The target is a DUF4160 domain-containing protein from Pseudomonadota, or possibly one domain of it. Its binding site consists mainly of strands and loops, where aromatic side chains lie among charged ones.

Target sequence: MPTLATFSTFVIRMYFEDHNPPHVHVVGPEFAAKVVIADGRVIRGALPARAEREAADWIAANRALLMAKWAEFQ

The binder is a 78-residue helical minibinder that meets this site chiefly through its second helix.

Starting sequence: LIIIIKIIKKIIKIIKKYLRYLQQALDRADRRVKEAEARGASERTVRRAAIAAMRIDERLDYQKERLSRLERRLRRLQ

Here is the predicted structure of the unmutated complex.
């Protein structure tokens, strides 16, 4: 599973052949969550507010790229 | 070639057993989240339970990716 982005307190990763809906993993030392690419909602786990905001902003800015990588990874 | 196929098949069986174990552990962790929510536990308690469930789900997703790679490799050899 490649790392798609690195932030000060977390990374964003995508697994090959993962379940729908299209999502990324947001993983830090003290937290982990699945975040839906289409709308940035947390569908599993939990994020601190700053990490959730930073991840959601990055996902929104890169949504088309992430959807293309999701399709490539299937 | 026959020995490699036997090794890959054995590893696949082991991963499938571990996936069943991880799924059961995830189901228990998910129930703990729901139980904490139902009893009105603190936000911290619910968050910690949700993160614990997510850690199991991460392990499960990693093993599923590994299994998929091995199954593709096995198909190419047969």
């Amino acid at each position: 599973m490649p790392t798609l982005a690195t932030f000060s307190t977390f990374v964003i990763r995508m697994y090959f052949e993962d379940h729908n809906p299209p999502h990324v993993h947001v993983v830090g030392p003290e937290f982990a969550a699945k975040v839906v690419i289409a709308d940035g909602r947390v569908i599993r786990g939990a994020l601190p507010a700053r990490a959730e905001r930073e991840a959601a902003d990055w996902i929104a800015a890169n949504r088309a790229l992430l959807m293309a990588k999701w399709a490539e990874f299937q | 070639l026959i020995i490699i196929i036997k090794i890959i098949k054995k590893i696949i069986k082991i991963i499938k057993k571990y996936l069943r174990y991880l799924q059961q552990a995830l189901d228990r962790a998910d129930r703990r989240v729901k139980e904490a929510e139902a009893r009105g536990a603190s936000e911290r308690t619910v968050r910690r339970a949700a993160i614990a469930a997510m850690r199991i789900d991460e392990r499960l997703d990693y093993q599923k990716e590994r299994l998929s790679r091995l199954e593709r490799r096995l198909r190419r050899l047969q």

All structures and binding outcomes here are computed, not measured. Each mutant is compared with the reference, the best design up to that point.

The first mutant changes Ala50 to Ile in the second helix, where the alanine rests against target Gly45. Computed binding goes down, and the binder cannot be placed reliably. The branched side chain may be too bulky for its present surroundings.

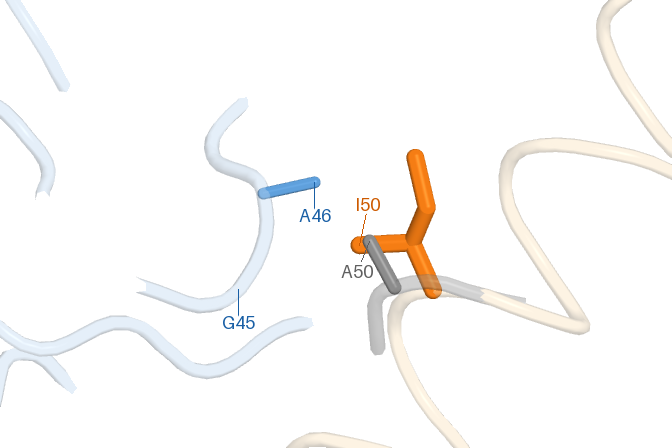
Binder Ala50 (gray) to Ile (orange), with target Gly45 and Ala46 (blue). Only one of the repeated predictions is pictured each time, with dashes for its possible hydrogen bonds; the text follows the consensus of the predictions, so the two can differ.

Next comes Arg55 to Met, replacing an arginine that hydrogen-bonds to the backbone of target Gly28 and Pro29. The mutant ranks better and becomes the reference. Methionine only grazes target Pro29, Phe31 and Ala32, but binder Glu58 gains a salt bridge to target Arg13. Removing a nearby positive charge may free the glutamate to pair across the interface.

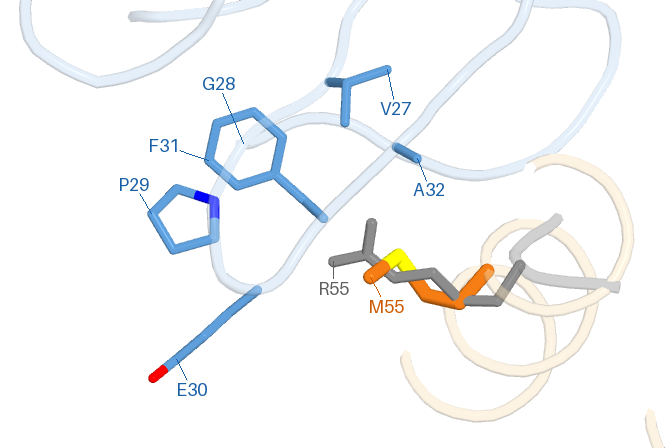
Arg55 to Met, beside target residues Val27 through Ala32.

Glu65 to Asp shortens a side chain that lies against target Met1, Tyr15 and Phe16 and hydrogen-bonds to the backbone of Met1 and Phe16. The replacement is predicted to be beneficial and is kept. Aspartate gives up Met1 but retains Tyr15 and the bond to Phe16, while binder Tyr62 now meets target Pro2 and Arg13. The shorter acid may let this part of the helix settle closer.

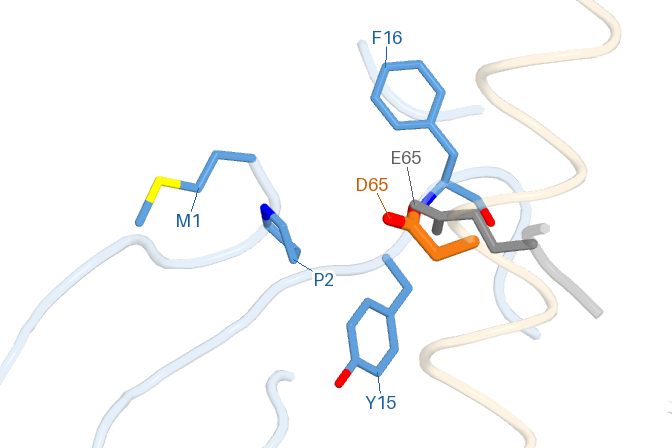
Glu65 to Asp, with target Met1, Pro2, Tyr15 and Phe16.

One turn along, Arg69 to Glu reverses the charge of a residue that leans on target Phe16. This is predicted to destabilize the complex. Glutamate finds no lasting partner, perhaps because it is shorter and less suited to an aromatic ring.

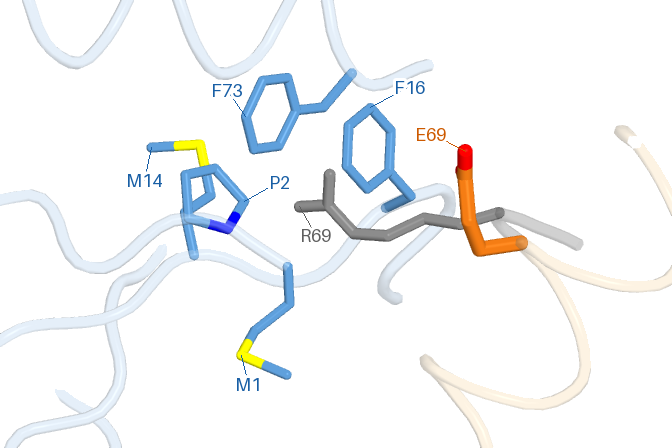
Arg69 to Glu, near target Met1, Phe16 and Phe73.

Arg69 to Met puts a flexible, uncharged chain in place of the same Phe16 contact. The mutant ranks worse. Methionine touches target Met1 instead, and binder Ser68 loses its hydrogen bond to target Glu17. Hydrophobic character alone apparently cannot substitute for arginine.

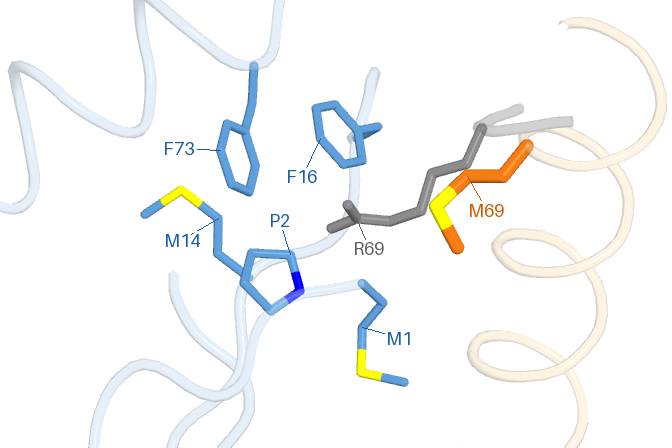
Arg69 to Met, near target Met1, Phe16 and Phe73.

Asp61 to Leu removes an acid that sits against target Tyr15 and His25 and forms a salt bridge with target Lys34. Computed binding goes down sharply. Of these partners, leucine keeps only Tyr15. Its shape resembles that of aspartate, so the loss of polar character is a likely cause.

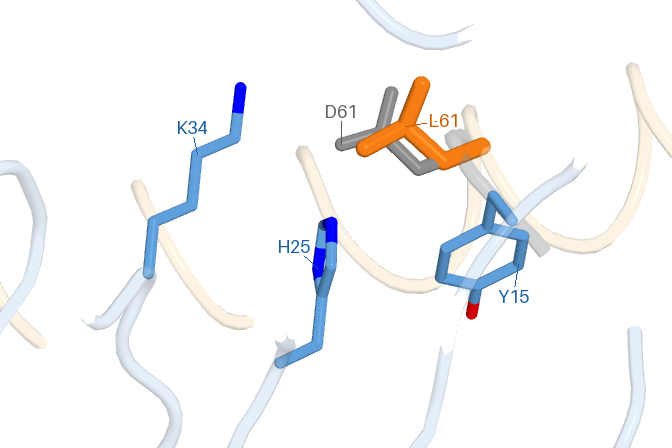
Asp61 to Leu, with target Tyr15, His25 and Lys34.

Glu58 to Trp alters a residue that pairs with target Arg13, hydrogen-bonds to Tyr15 and His25, and contacts Val27 and Ala32. It is predicted to impair binding severely. No reliable arrangement of the complex emerges. The large ring probably cannot fit, and it cannot accept hydrogen bonds as a carboxylate does.

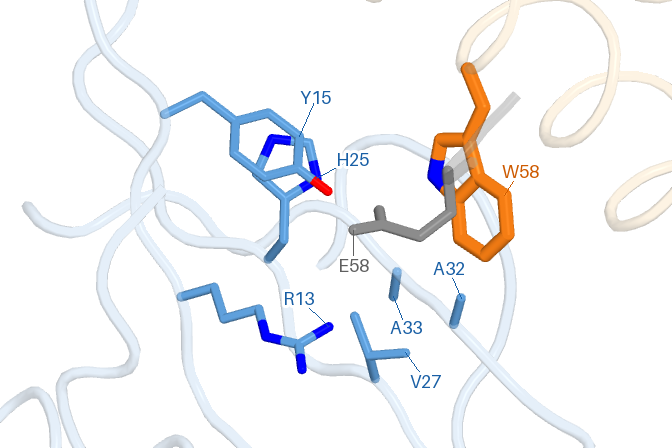
Glu58 to Trp, among target Arg13, Tyr15, His25, Val27 and Ala32.

Glu58 to Arg offers those same partners a long, positive side chain. This mutant ranks far worse, again without a dependable placement. Repulsion from target Arg13 is plausible, and both results at position 58 suggest a need for the carboxylate.

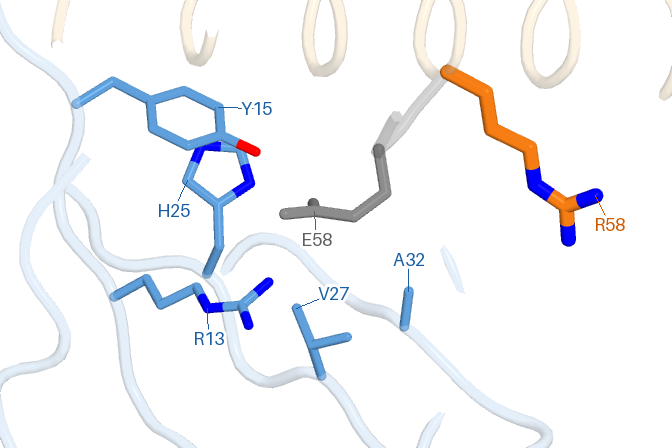
Glu58 to Arg, among target Arg13, Tyr15, His25, Val27 and Ala32.

A double mutant combines Met55 to Arg with Arg72 to Lys. In the reference, Met55 touches target Phe31, while Arg72 lies on target Phe16, pairs with Glu17 and hydrogen-bonds to the backbone of Gln74. The combination is predicted to be strongly deleterious. Arg55 recovers its backbone bonds, but Lys72 scarcely reaches target Glu17, and binder Glu58 loses contact with target Val27 and Ala32. Either replacement, or both, could be responsible.

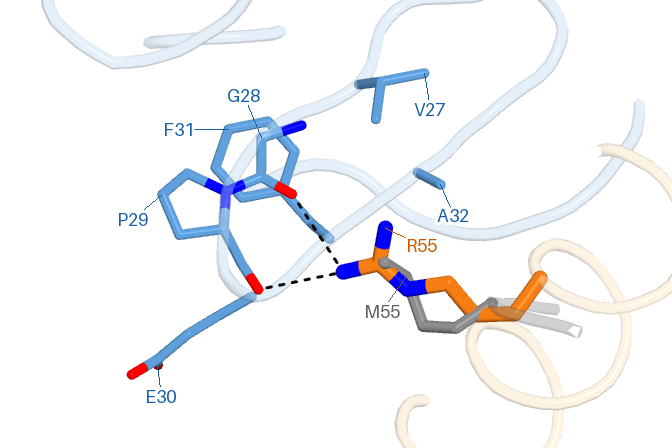
Met55 to Arg, beside target residues Val27 through Ala32.

Arg69 to Ser places a small polar group where arginine meets target Phe16. Computed binding goes down. Serine makes no persistent contact, presumably for lack of reach, and the bond from binder Ser68 to target Glu17 disappears.

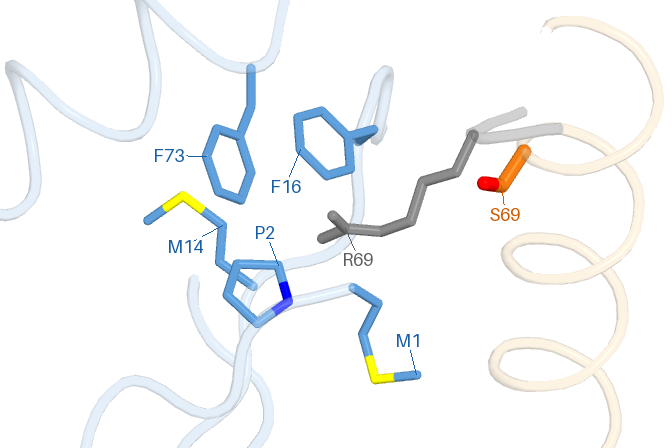
Arg69 to Ser, near target Met1, Phe16 and Phe73.

Asp61 to Pro exchanges the acid facing target Tyr15, His25 and Lys34 for a cyclic residue. The change is predicted to destabilize the complex. Proline retains only Tyr15, the binder shifts, and its Glu58 loses the bridge to target Arg13. Helix distortion may add to the cost of the missing contacts.

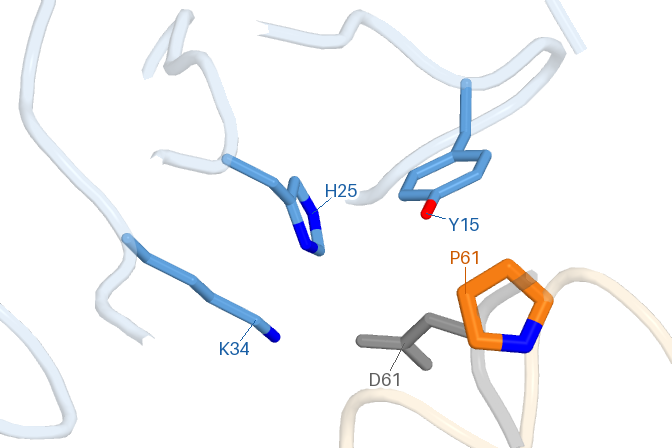
Asp61 to Pro, with target Tyr15, His25 and Lys34.

Arg69 to Pro again replaces the side chain resting on target Phe16. The mutant ranks worse. Proline has no stable contact, and binder Arg72 also leaves Phe16. Proline may strain the helix, but the loss of position 69's contact with Phe16 is the likelier common cause, since every replacement there shares it.

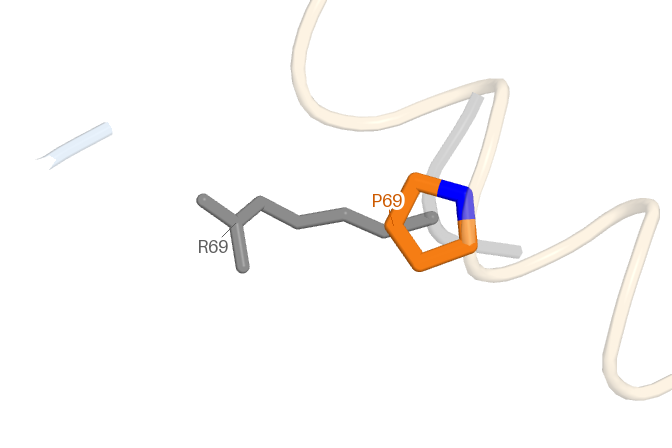
Arg69 to Pro, with the earlier binder superimposed on the new placement and no target residue near enough to draw.

Arg72 to Met removes the charge from a residue that engages target Phe16, Glu17 and Gln74. The replacement is predicted to be neutral, and the reference keeps arginine. Methionine preserves only the packing against Phe16, which suggests that the polar contacts here add little net stability.

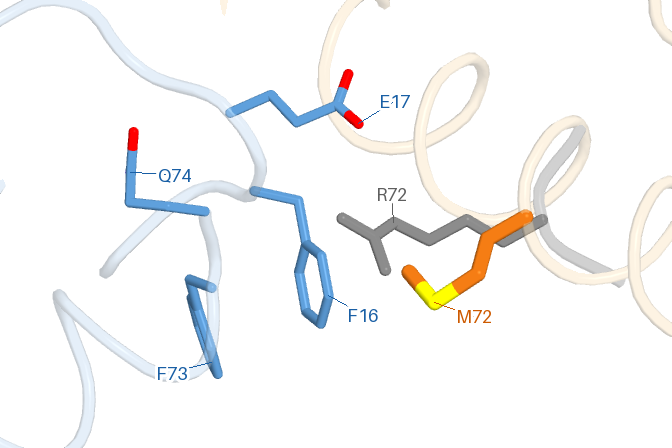
Arg72 to Met, with target Phe16, Glu17, Phe73 and Gln74.

Met54 to Ala trims a side chain lying against target Ala32, Arg44 and Gly45. Computed binding goes up, making this the reference. Alanine only brushes those residues, but binder Asp30 regains a salt bridge to target Arg44 that was lost with Glu65 to Asp. Binder Asp57 also packs against Arg44, and binder Ile51 against target Ala46. Methionine may have been holding its neighbors away from the target.

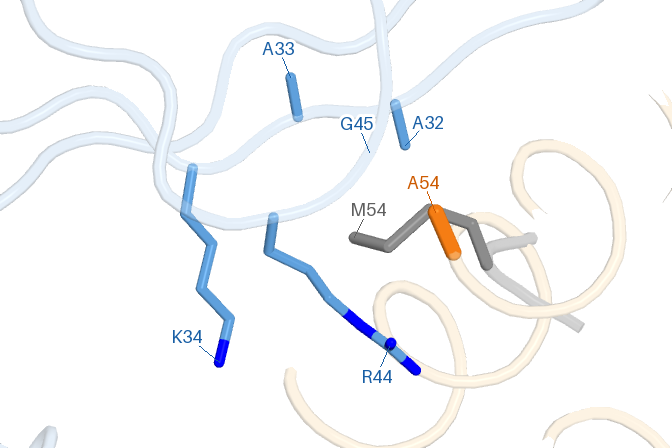
Met54 to Ala, with target Ala32, Lys34, Arg44 and Gly45.

Ala50 to Ile now recurs, in a reference where the alanine has no persistent target contact. It is predicted to improve binding and is carried forward. Isoleucine reaches target Gly45, binder Arg47 hydrogen-bonds to the backbone of target Leu47, and binder Ile51 adds target Phe31. The same replacement ranked worse at the start. Ala54, one turn away, may have made room, although positions 55 and 65 have also changed.

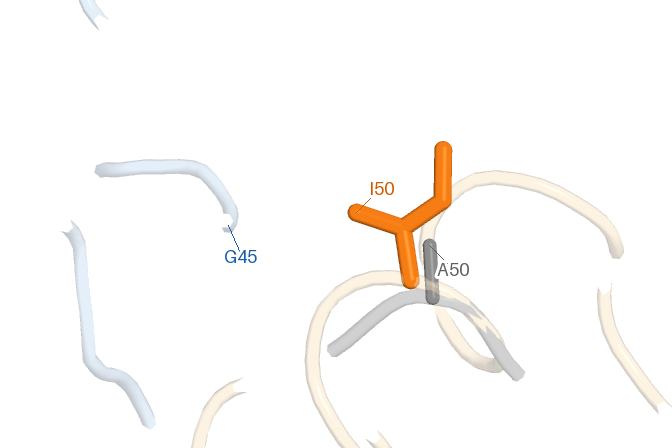
Ala50 to Ile, beside target Gly45.

In the first helix, Leu26 to Val comes together with Glu37 to Lys. Leu26 only skims target Arg44, and Glu37 has no regular partner on the target. The pair is predicted to stabilize the complex, and both are kept. Neither position gains a contact, though binder Ala54 settles against target Ala32. The contacts do not clearly explain the gain, and neither replacement can be credited alone.

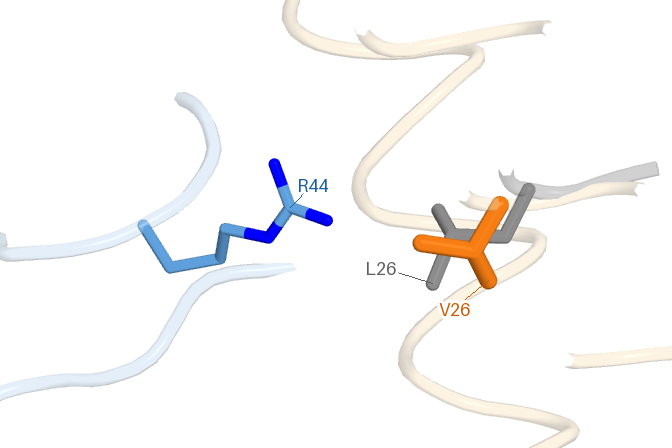
Leu26 to Val, beside target Arg44.

Asp61 to Tyr replaces the acid that touches target Tyr15 and His25 and pairs with Lys34, but also lies near the like charge of target Asp18. Computed binding is essentially unchanged, so aspartate stays. Tyrosine packs against all four residues and target His19. Broader packing and relief of repulsion may offset the lost salt bridge, whereas leucine and proline kept neither His25 nor Lys34.

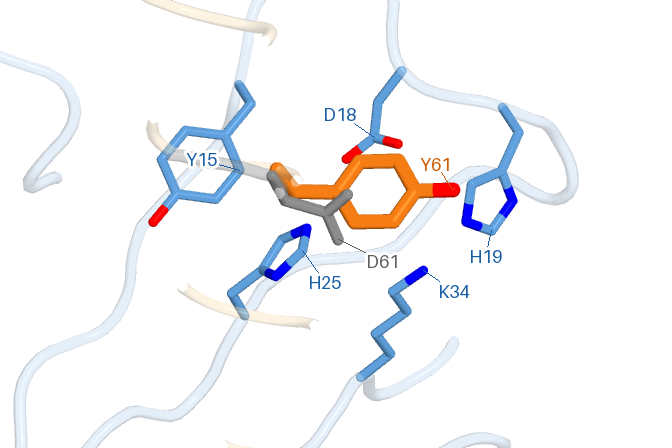
Asp61 to Tyr, with target Tyr15, Asp18, His19, His25 and Lys34.

The best design overall carries Leu26 to Val, Glu37 to Lys, Ala50 to Ile, Met54 to Ala, Arg55 to Met and Glu65 to Asp. It ranks far better than the start, and its interface is predicted with confidence.

Final sequence: LIIIIKIIKKIIKIIKKYLRYLQQAVDRADRRVKEAKARGASERTVRRAIIAAAMIDERLDYQKDRLSRLERRLRRLQ

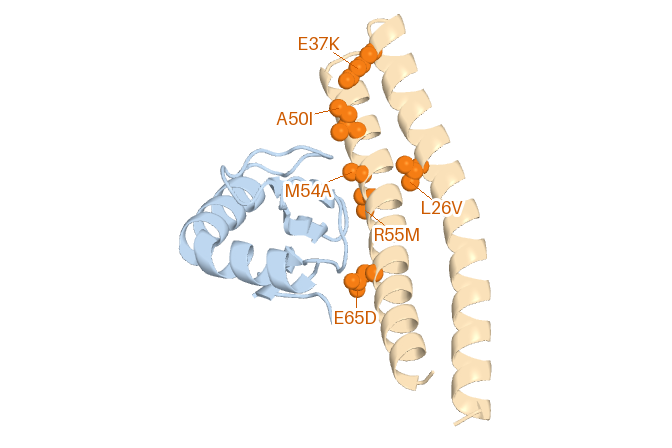
The final complex, with the target pale blue, the binder pale orange and the side chains that differ from the start as orange spheres.

Against this target, the predictions favor a helix with an acidic center. Binder Glu58 engages target Arg13, Tyr15 and His25, while binder Asp30, Asp57 and Asp61 between them pair with target Arg44 and Lys34. Position 61 accepts aspartate or tyrosine, both of which reach target His25 and Lys34, and position 65 does better with aspartate than glutamate.

On one side of this center, the favored binder surface is nonpolar, with Ile50, Ile51, Met55 and a small Ala54 facing the target around Phe31, Ala32, Gly45 and Ala46. On the other, long side chains cover target Phe16: arginine at 69, and arginine or methionine at 72. The predictions argue against tryptophan or a positive charge at 58, leucine or proline at 61, arginine at 55, and replacements at 69 that abandon Phe16. They also suggest avoiding bulky residues at both 50 and 54 at once.